# Mutating a nanobody against elongation factor P

An arginine on one of the target's loops gave this site an unusual feature: in the starting complex it sat near both a glutamate and another arginine from the binder. The target was elongation factor P from Sphingomonadales, possibly just one domain of it, and the binder was a nanobody.

Target sequence: MPILVAAVCLAAPAPALSQSGAPLTTLPVGRYQCSLPGDAGGAAWVPIEELRFSIKNASRYLSPQGDGTYLMRGKELVFTRGPLKDQRFQRMGTSILRKIGVDGSLSRLRCVRTGPLQ

Starting nanobody: QVQLVESGGGSVQAGGSLRLSCAASGQTSSILAMGWFRQAPGKEREGVAALRRKDGSTYYADSVKGRFTVSLDNAKNTVYLQMNSLKPEDTALYYCAASLVSSRLLLRLEIALYWGQGTQVTVSA

Here is the predicted structure of the unmutated complex.
């Protein structure tokens, strides 16, 4: 009499895919100044002094109108509290930010790191 | 920390008038300029009229000068747009905007920091 040995294949549970959030990063500490391109035939760019801000640490900023918080997810900066709340920027390399417009496109407003905290 | 609520949109025949209102609430003491932008279907949003709070200076797009008037009631934190002699090309979604910037670039889209939901203006021939 042949004995049939049924092989029981235990399927290991597939690892649950963790929900991937965009990695939290930081913006380099320092002072940032913002500008727009000038009009046709005029200066290359026009500084916008009221939009300047300083990044103090991994989550906080100062501006002329007060302080608040920010969040970096991947290349997107979002101001989460304070005078700049809900403003969004895309990081372009190390020190350049371009404002994300209300339609989600990159605008011509750019902010650049100009130096360390003073 | 600023909320903007527009009202006063509607339908009107060419040559008619409408008055838009925008009430600001929240941390309004930091607002240095208020104004109006508009977006017609298939077009980019454009500046229409703006007012600097400090000195009451007003700025208008060329297409609306002489027909539109922007004004501010500081006690109510409310900006108005009086639109006279309306034309079919004025048909758009009109947005209230506020800024922490008081520069001469007040009609530039990029310096508006706070936006309302928009109110529709339709001008029929």
């Amino acid at each position: 009499m042949p004995i049939l040995v049924a092989a029981v294949c235990l399927a290991a549970p597939a690892p649950a895919l963790s929900q991937s959030g965009a990695p939290l990063t930081t913006l380099p500490v320092g002072r940032y100044q913002c500008s727009l391109p000038g009009d046709a035939g005029g200066a290359a760019w026009v500084p916008i002094e009221e939009l300047r801000f300083s990044i103090k640490n991994a989550s906080r900023y100062l501006s002329p109108q007060g302080d608040g918080t920010y969040l970096m997810r991947g290349k997107e900066l979002v101001f989460t509290r304070g005078p700049l709340k809900d403003q969004r920027f895309q990081r372009m390399g190390t020190s350049i930010l371009r404002k994300i417009g209300v339609d989600g496109s990159l605008s011509r407003l750019r902010c650049v790191r100009t130096g360390p905290l003073q | 920390q600023v909320q903007l609520v527009e009202s006063g949109g509607g339908s009107v025949q060419a040559g008619g008038s409408l008055r838009l209102s925008c009430a600001a609430s929240g941390q309004t003491s930091s607002i240095l300029a208020m104004g109006w932008f508009r977006q017609a279907p298939g077009k980019e949003r454009e500046g229409v009229a703006a007012l600097r709070r400090k000195d009451g200076s007003t700025y208008y797009a060329d297409s609306v000068k002489g027909r539109f008037t922007v004004s501010l009631d500081n006690a109510k934190n409310t900006v108005y747009l009086q639109m006279n002699s309306l034309k079919p090309e004025d048909t758009a979604l009109y947005y209230c905007a506020a800024s922490l910037v008081s520069s001469r670039l007040l009609l530039r889209l990029e310096i508006a920091l706070y936006w309302g939901q928009g109110t529709q203006v339709t001008v029929s021939a």

All structures and outcomes here came from computer prediction, and none was measured in an experiment. Each trial was built on and compared with the best design so far, called the template. Numbering is sequential along each chain rather than by an antibody scheme, and every mutation is in the binder.

## 1. A112F

A112, in CDR3, made a backbone hydrogen bond to target K99. Phenylalanine came out ahead in the prediction and entered the template. The ring only grazed K99, and binder S102 lost one of its hydrogen bonds to target E50, so the contacts don't explain the gain.

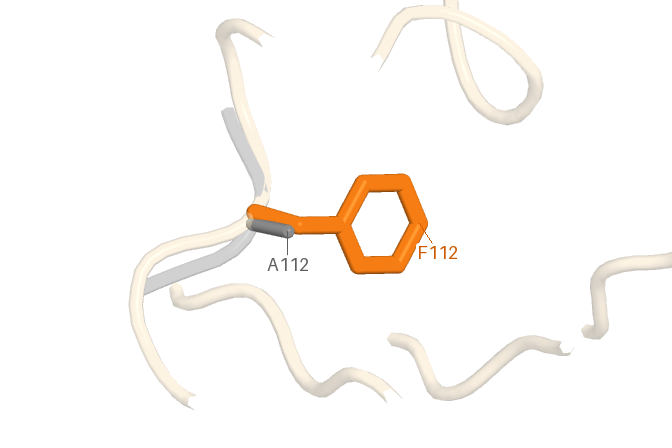
A112F, with the old side chain gray and the new one orange; target residues, blue in close-ups, are too distant to appear. In every panel, a dashed line is a polar contact in that particular model; the discussion ignores those that don't recur across predictions.

## 2. E110D

Binder E110 lay against target L36 and formed a salt bridge with target R108. The shorter acid underperformed in silico and was dropped. It could not be placed reliably. Since aspartate keeps the charge, the extra reach of glutamate probably mattered.

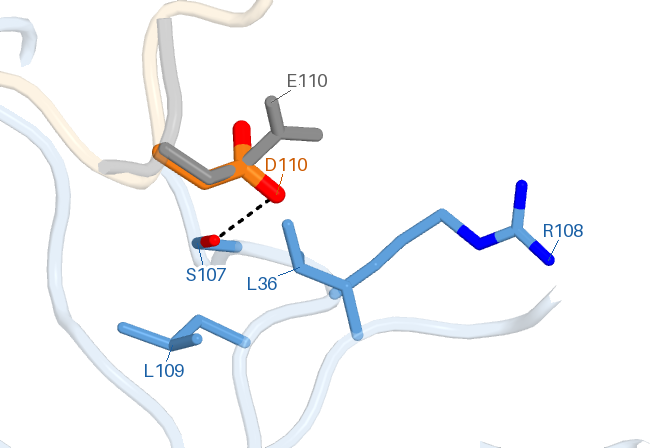
E110D beside target L36, S107, R108 and L109.

## 3. F112L

Leucine replaced the ring that brushed target K99. By the model, this variant was less likely to bind, so F112 stayed. The backbone hydrogen bond to K99 returned, which suggests that this bond did not set the preference here.

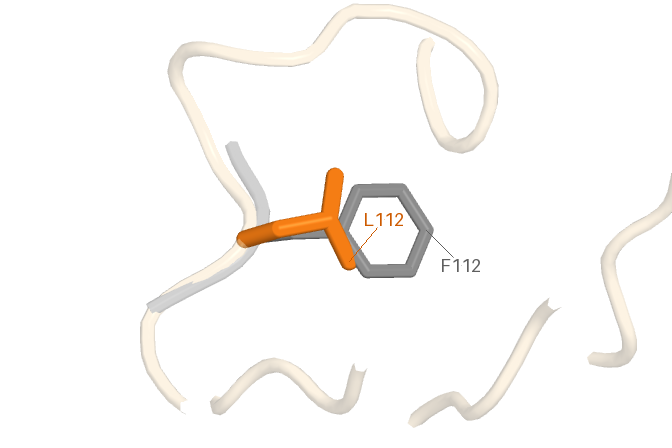
F112L, with no target residue near enough to draw.

## 4. L113D/Y114F

In CDR3, L113 rested on target Q87 and made a backbone hydrogen bond to it, while Y114 bonded to the backbone of target P83. The double mutant came out about level, leaving the template unchanged.

The pose shifted: D113 formed a salt bridge with target K99, and F114 skimmed target V102. Binder V101 lost contact with target I48 and E50, and binder S102 lost its backbone bond to E50. The new charge pair may have offset these losses.

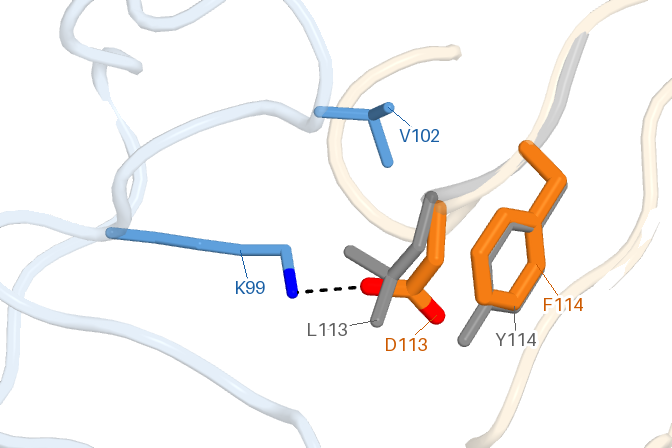
L113D/Y114F with target K99 and V102, the old binder laid onto the new pose.

## 5. L113S

Serine put a small polar group where leucine had met target Q87. The prediction hardly moved, and L113 was retained. S113 hydrogen-bonded to target K99, as did the backbone of binder E110, and binder Y114 switched from target P83 to D86. Meanwhile, binder V101 and S102 lost contacts with target I48 and E50, respectively. It looked like an even trade.

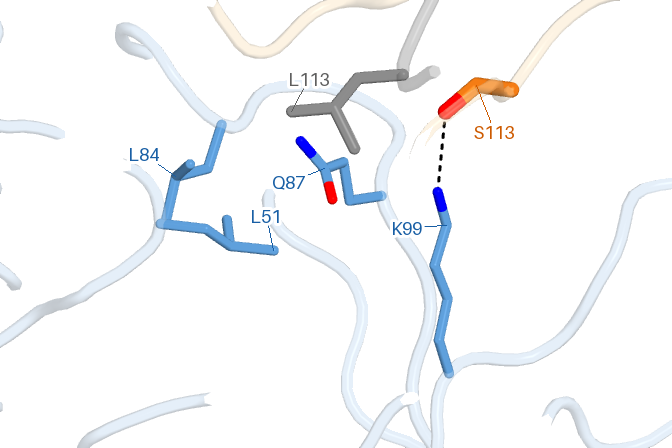
L113S among target L51, L84, Q87 and K99.

## 6. L100D/Y114F

Binder L100 leaned on target Q65, and Y114 held the backbone of target P83. Changing both put the design behind in the prediction, and neither mutation was kept. No dependable pose emerged. Placing a charge in a partly nonpolar spot could be costly, as could removing the tyrosine hydroxyl, but this trial cannot separate the two.

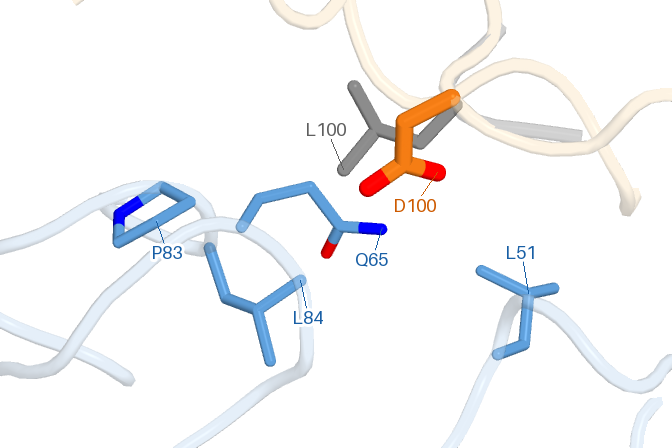
L100D with target L51, Q65, P83 and L84, the variant laid onto the earlier design's pose.

## 7. L113Y

Tyrosine took the place of the leucine lying against target Q87. It underperformed in silico and was set aside. The ring touched target L84 and Q87, but the backbone bond to Q87 disappeared, along with the bonds from binder S102 to target E50 and binder Y114 to target P83. Accommodating the hydroxyl may have pulled the loop out of position, despite some new contacts elsewhere.

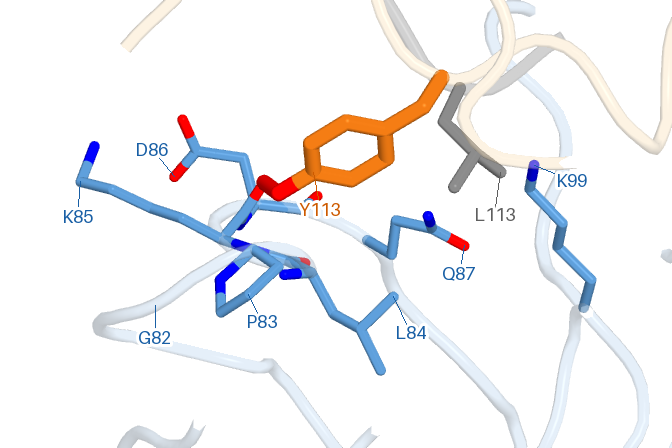
L113Y near target G82 through Q87, and K99.

## 8. E110L

This mutation swapped the glutamate touching target L36 and R108 for a nonpolar side chain. The variant fell far behind in the prediction, so E110 remained. There was no trustworthy pose to inspect. Leucine might suit L36, but it cannot pair with arginine; together with E110D, this suggests a need for both charge and length.

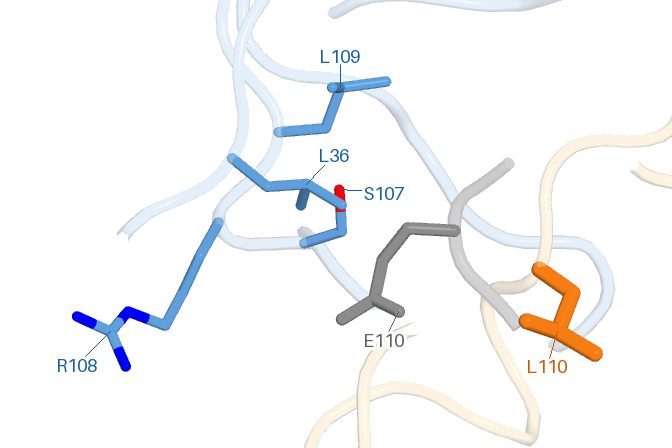
E110L beside target L36, S107, R108 and L109.

## 9. S102I

Binder S102 made a backbone hydrogen bond to target E50. With isoleucine there, the model judged binding less likely, and serine stayed. The binding geometry was uncertain, though a bulky, branched side chain could plausibly hinder the backbone's approach to E50.

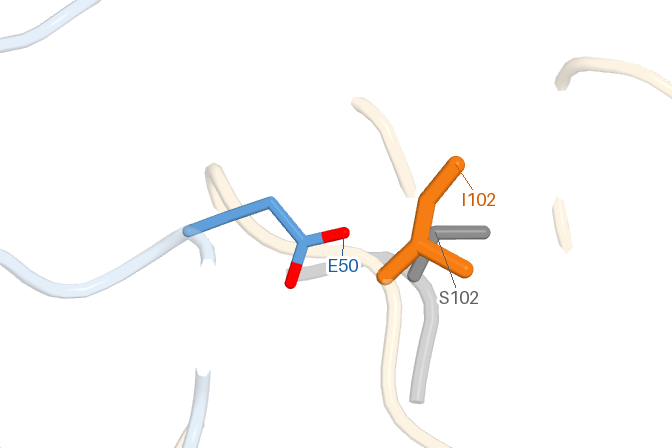
S102I next to target E50.

## 10. S30D

In CDR1, S30 sat against target Q65. Aspartate came out behind in the prediction and was discarded. It still touched Q65, so the contacts offer no clear explanation. One possibility is the cost of partly burying an unpaired charge.

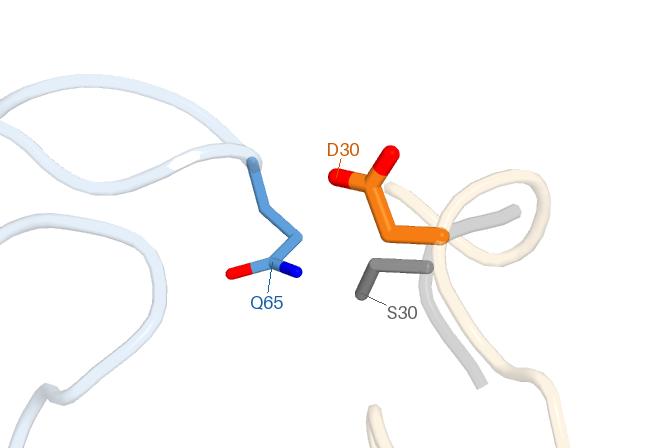
S30D next to target Q65.

## 11. F112H

Histidine offered a smaller, more polar ring where F112 lightly met target K99. It underperformed in silico, and the template kept phenylalanine. No pose was well defined, but aromatic character alone seemed insufficient here.

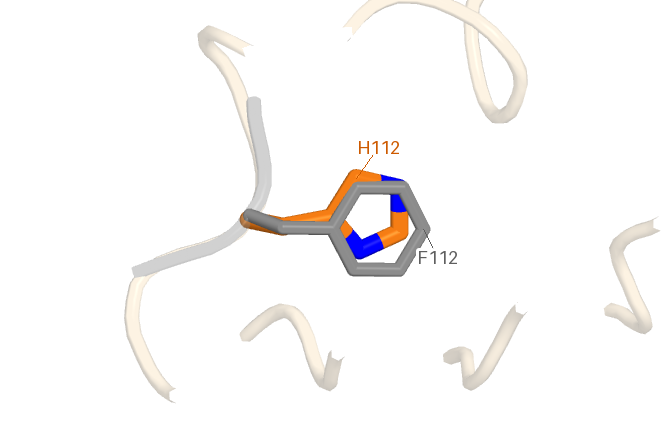
F112H, with no target residue within drawing distance.

## 12. R104G/L105R

Binder R104 had no consistent target contact, and L105 only grazed target L36 and I48. The pair came out far ahead in the prediction, and both mutations were carried forward.

Neither new residue held a steady contact. Instead, neighbouring binder S103 gained backbone and side-chain hydrogen bonds to target E50, and binder R108 no longer sat close to target R108. Glycine's flexibility may have let the loop rearrange, gaining bonds and easing repulsion, but neither mutation was tested alone.

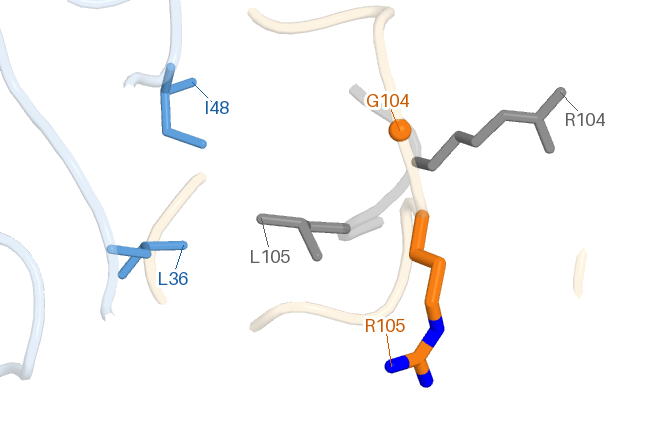
R104G/L105R with target L36 and I48.

## 13. S102A/R108N

Binder S102 bonded through its backbone to target E50, while binder R108 brushed target L36 and I48. By the model, the double mutant was far less likely to bind, and it was rejected. A102 had no lasting contact, and N108 just reached L36. A new bond from binder E110 to the backbone of target R108 apparently did not compensate. Losing the E50 bond is a plausible cause, though either mutation could be responsible.

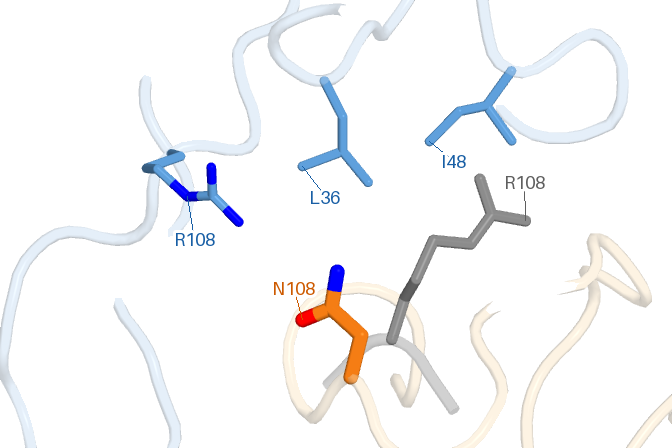
R108N with target L36, I48 and R108.

## 14. L113F

L113 still had its side-chain contact and backbone bond with target Q87. Phenylalanine outperformed it in silico and joined the template. F113 preserved both interactions while also reaching target L51, L84, K99 and L109. The ring probably filled a hollow lined by leucines and the lysine's hydrocarbon stem, without tyrosine's hydroxyl to accommodate.

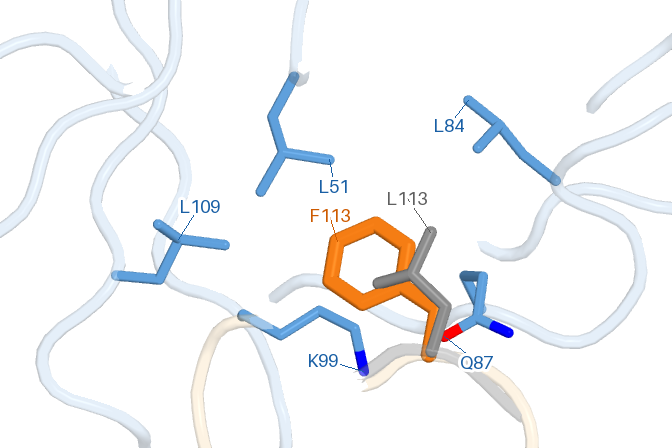
L113F among target L51, L84, Q87, K99 and L109.

## 15. F113W

Tryptophan enlarged the ring nestled among target L51, L84, Q87, K99 and L109. The model rated this design more likely to bind, and it became the template. W113 kept those contacts and the backbone bond, and added target F89. Binder Q27 also gained a hydrogen bond to the backbone of target Q65, and binder L100 reached target L51. Fuller occupation of the hollow was the likely benefit.

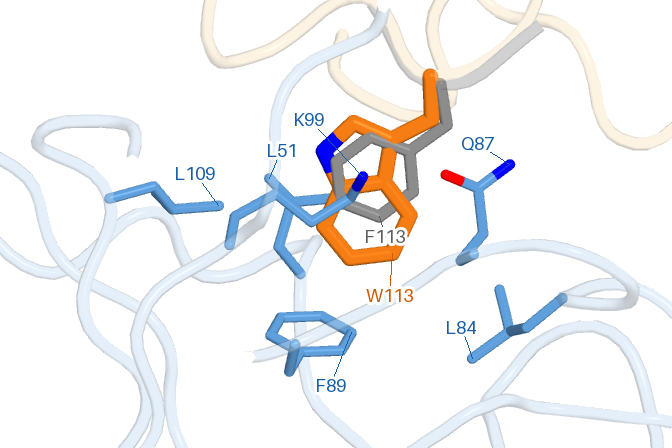
F113W among target L51, L84, Q87, F89, K99 and L109.

## 16. Q27M

Q27, in CDR1, hydrogen-bonded to the backbone of target Q65. Methionine roughly tied with it in the prediction and was not adopted. M27 rested on target P83 instead, apparently exchanging a polar contact for a nonpolar one of similar worth.

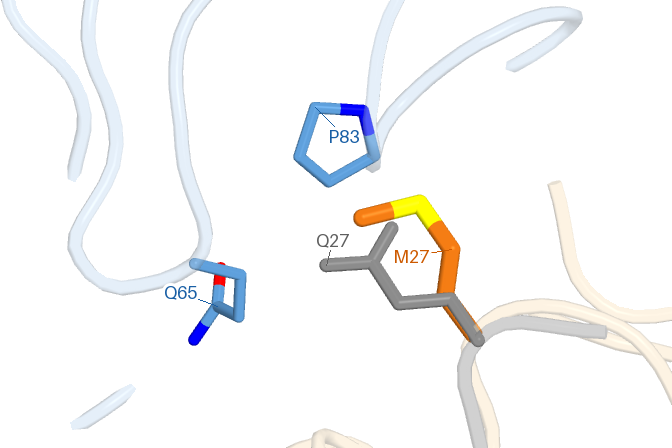
Q27M with target Q65 and P83.

## The best design and what the target favored

The design from trial 15, carrying R104G/L105R/A112F/L113W, was the overall best. It came out far ahead of the start in the prediction, with a confidently modelled interface.

Final sequence: QVQLVESGGGSVQAGGSLRLSCAASGQTSSILAMGWFRQAPGKEREGVAALRRKDGSTYYADSVKGRFTVSLDNAKNTVYLQMNSLKPEDTALYYCAASLVSSGRLLRLEIFWYWGQGTQVTVSA

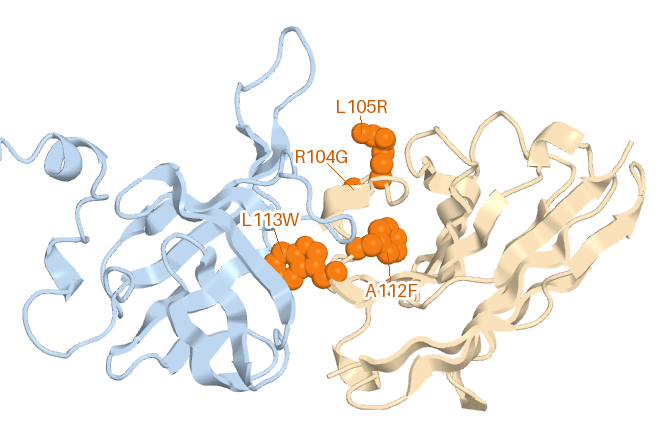
The final complex, with the target pale blue, the binder pale orange and side chains that differ from the start as orange spheres.

The predictions favored an interface carried mainly by CDR3. Binder position 113 did best with a large, mostly nonpolar ring, tryptophan above all, in the hollow around target L51, L84, F89 and L109. Position 110 called for glutamate to reach target R108. Binder L100 and V101 covered target L51, while the small serines at 102 and 103 bonded to target E50 in a loop carrying G104 and R105 together. Phenylalanine was preferred at 112, for reasons the contacts left unclear.

The same predictions argued against shortening or neutralizing binder E110, and against tyrosine at 113, isoleucine at 102, aspartate at 30, and leucine or histidine at 112. L100D/Y114F and S102A/R108N were disfavored as pairs.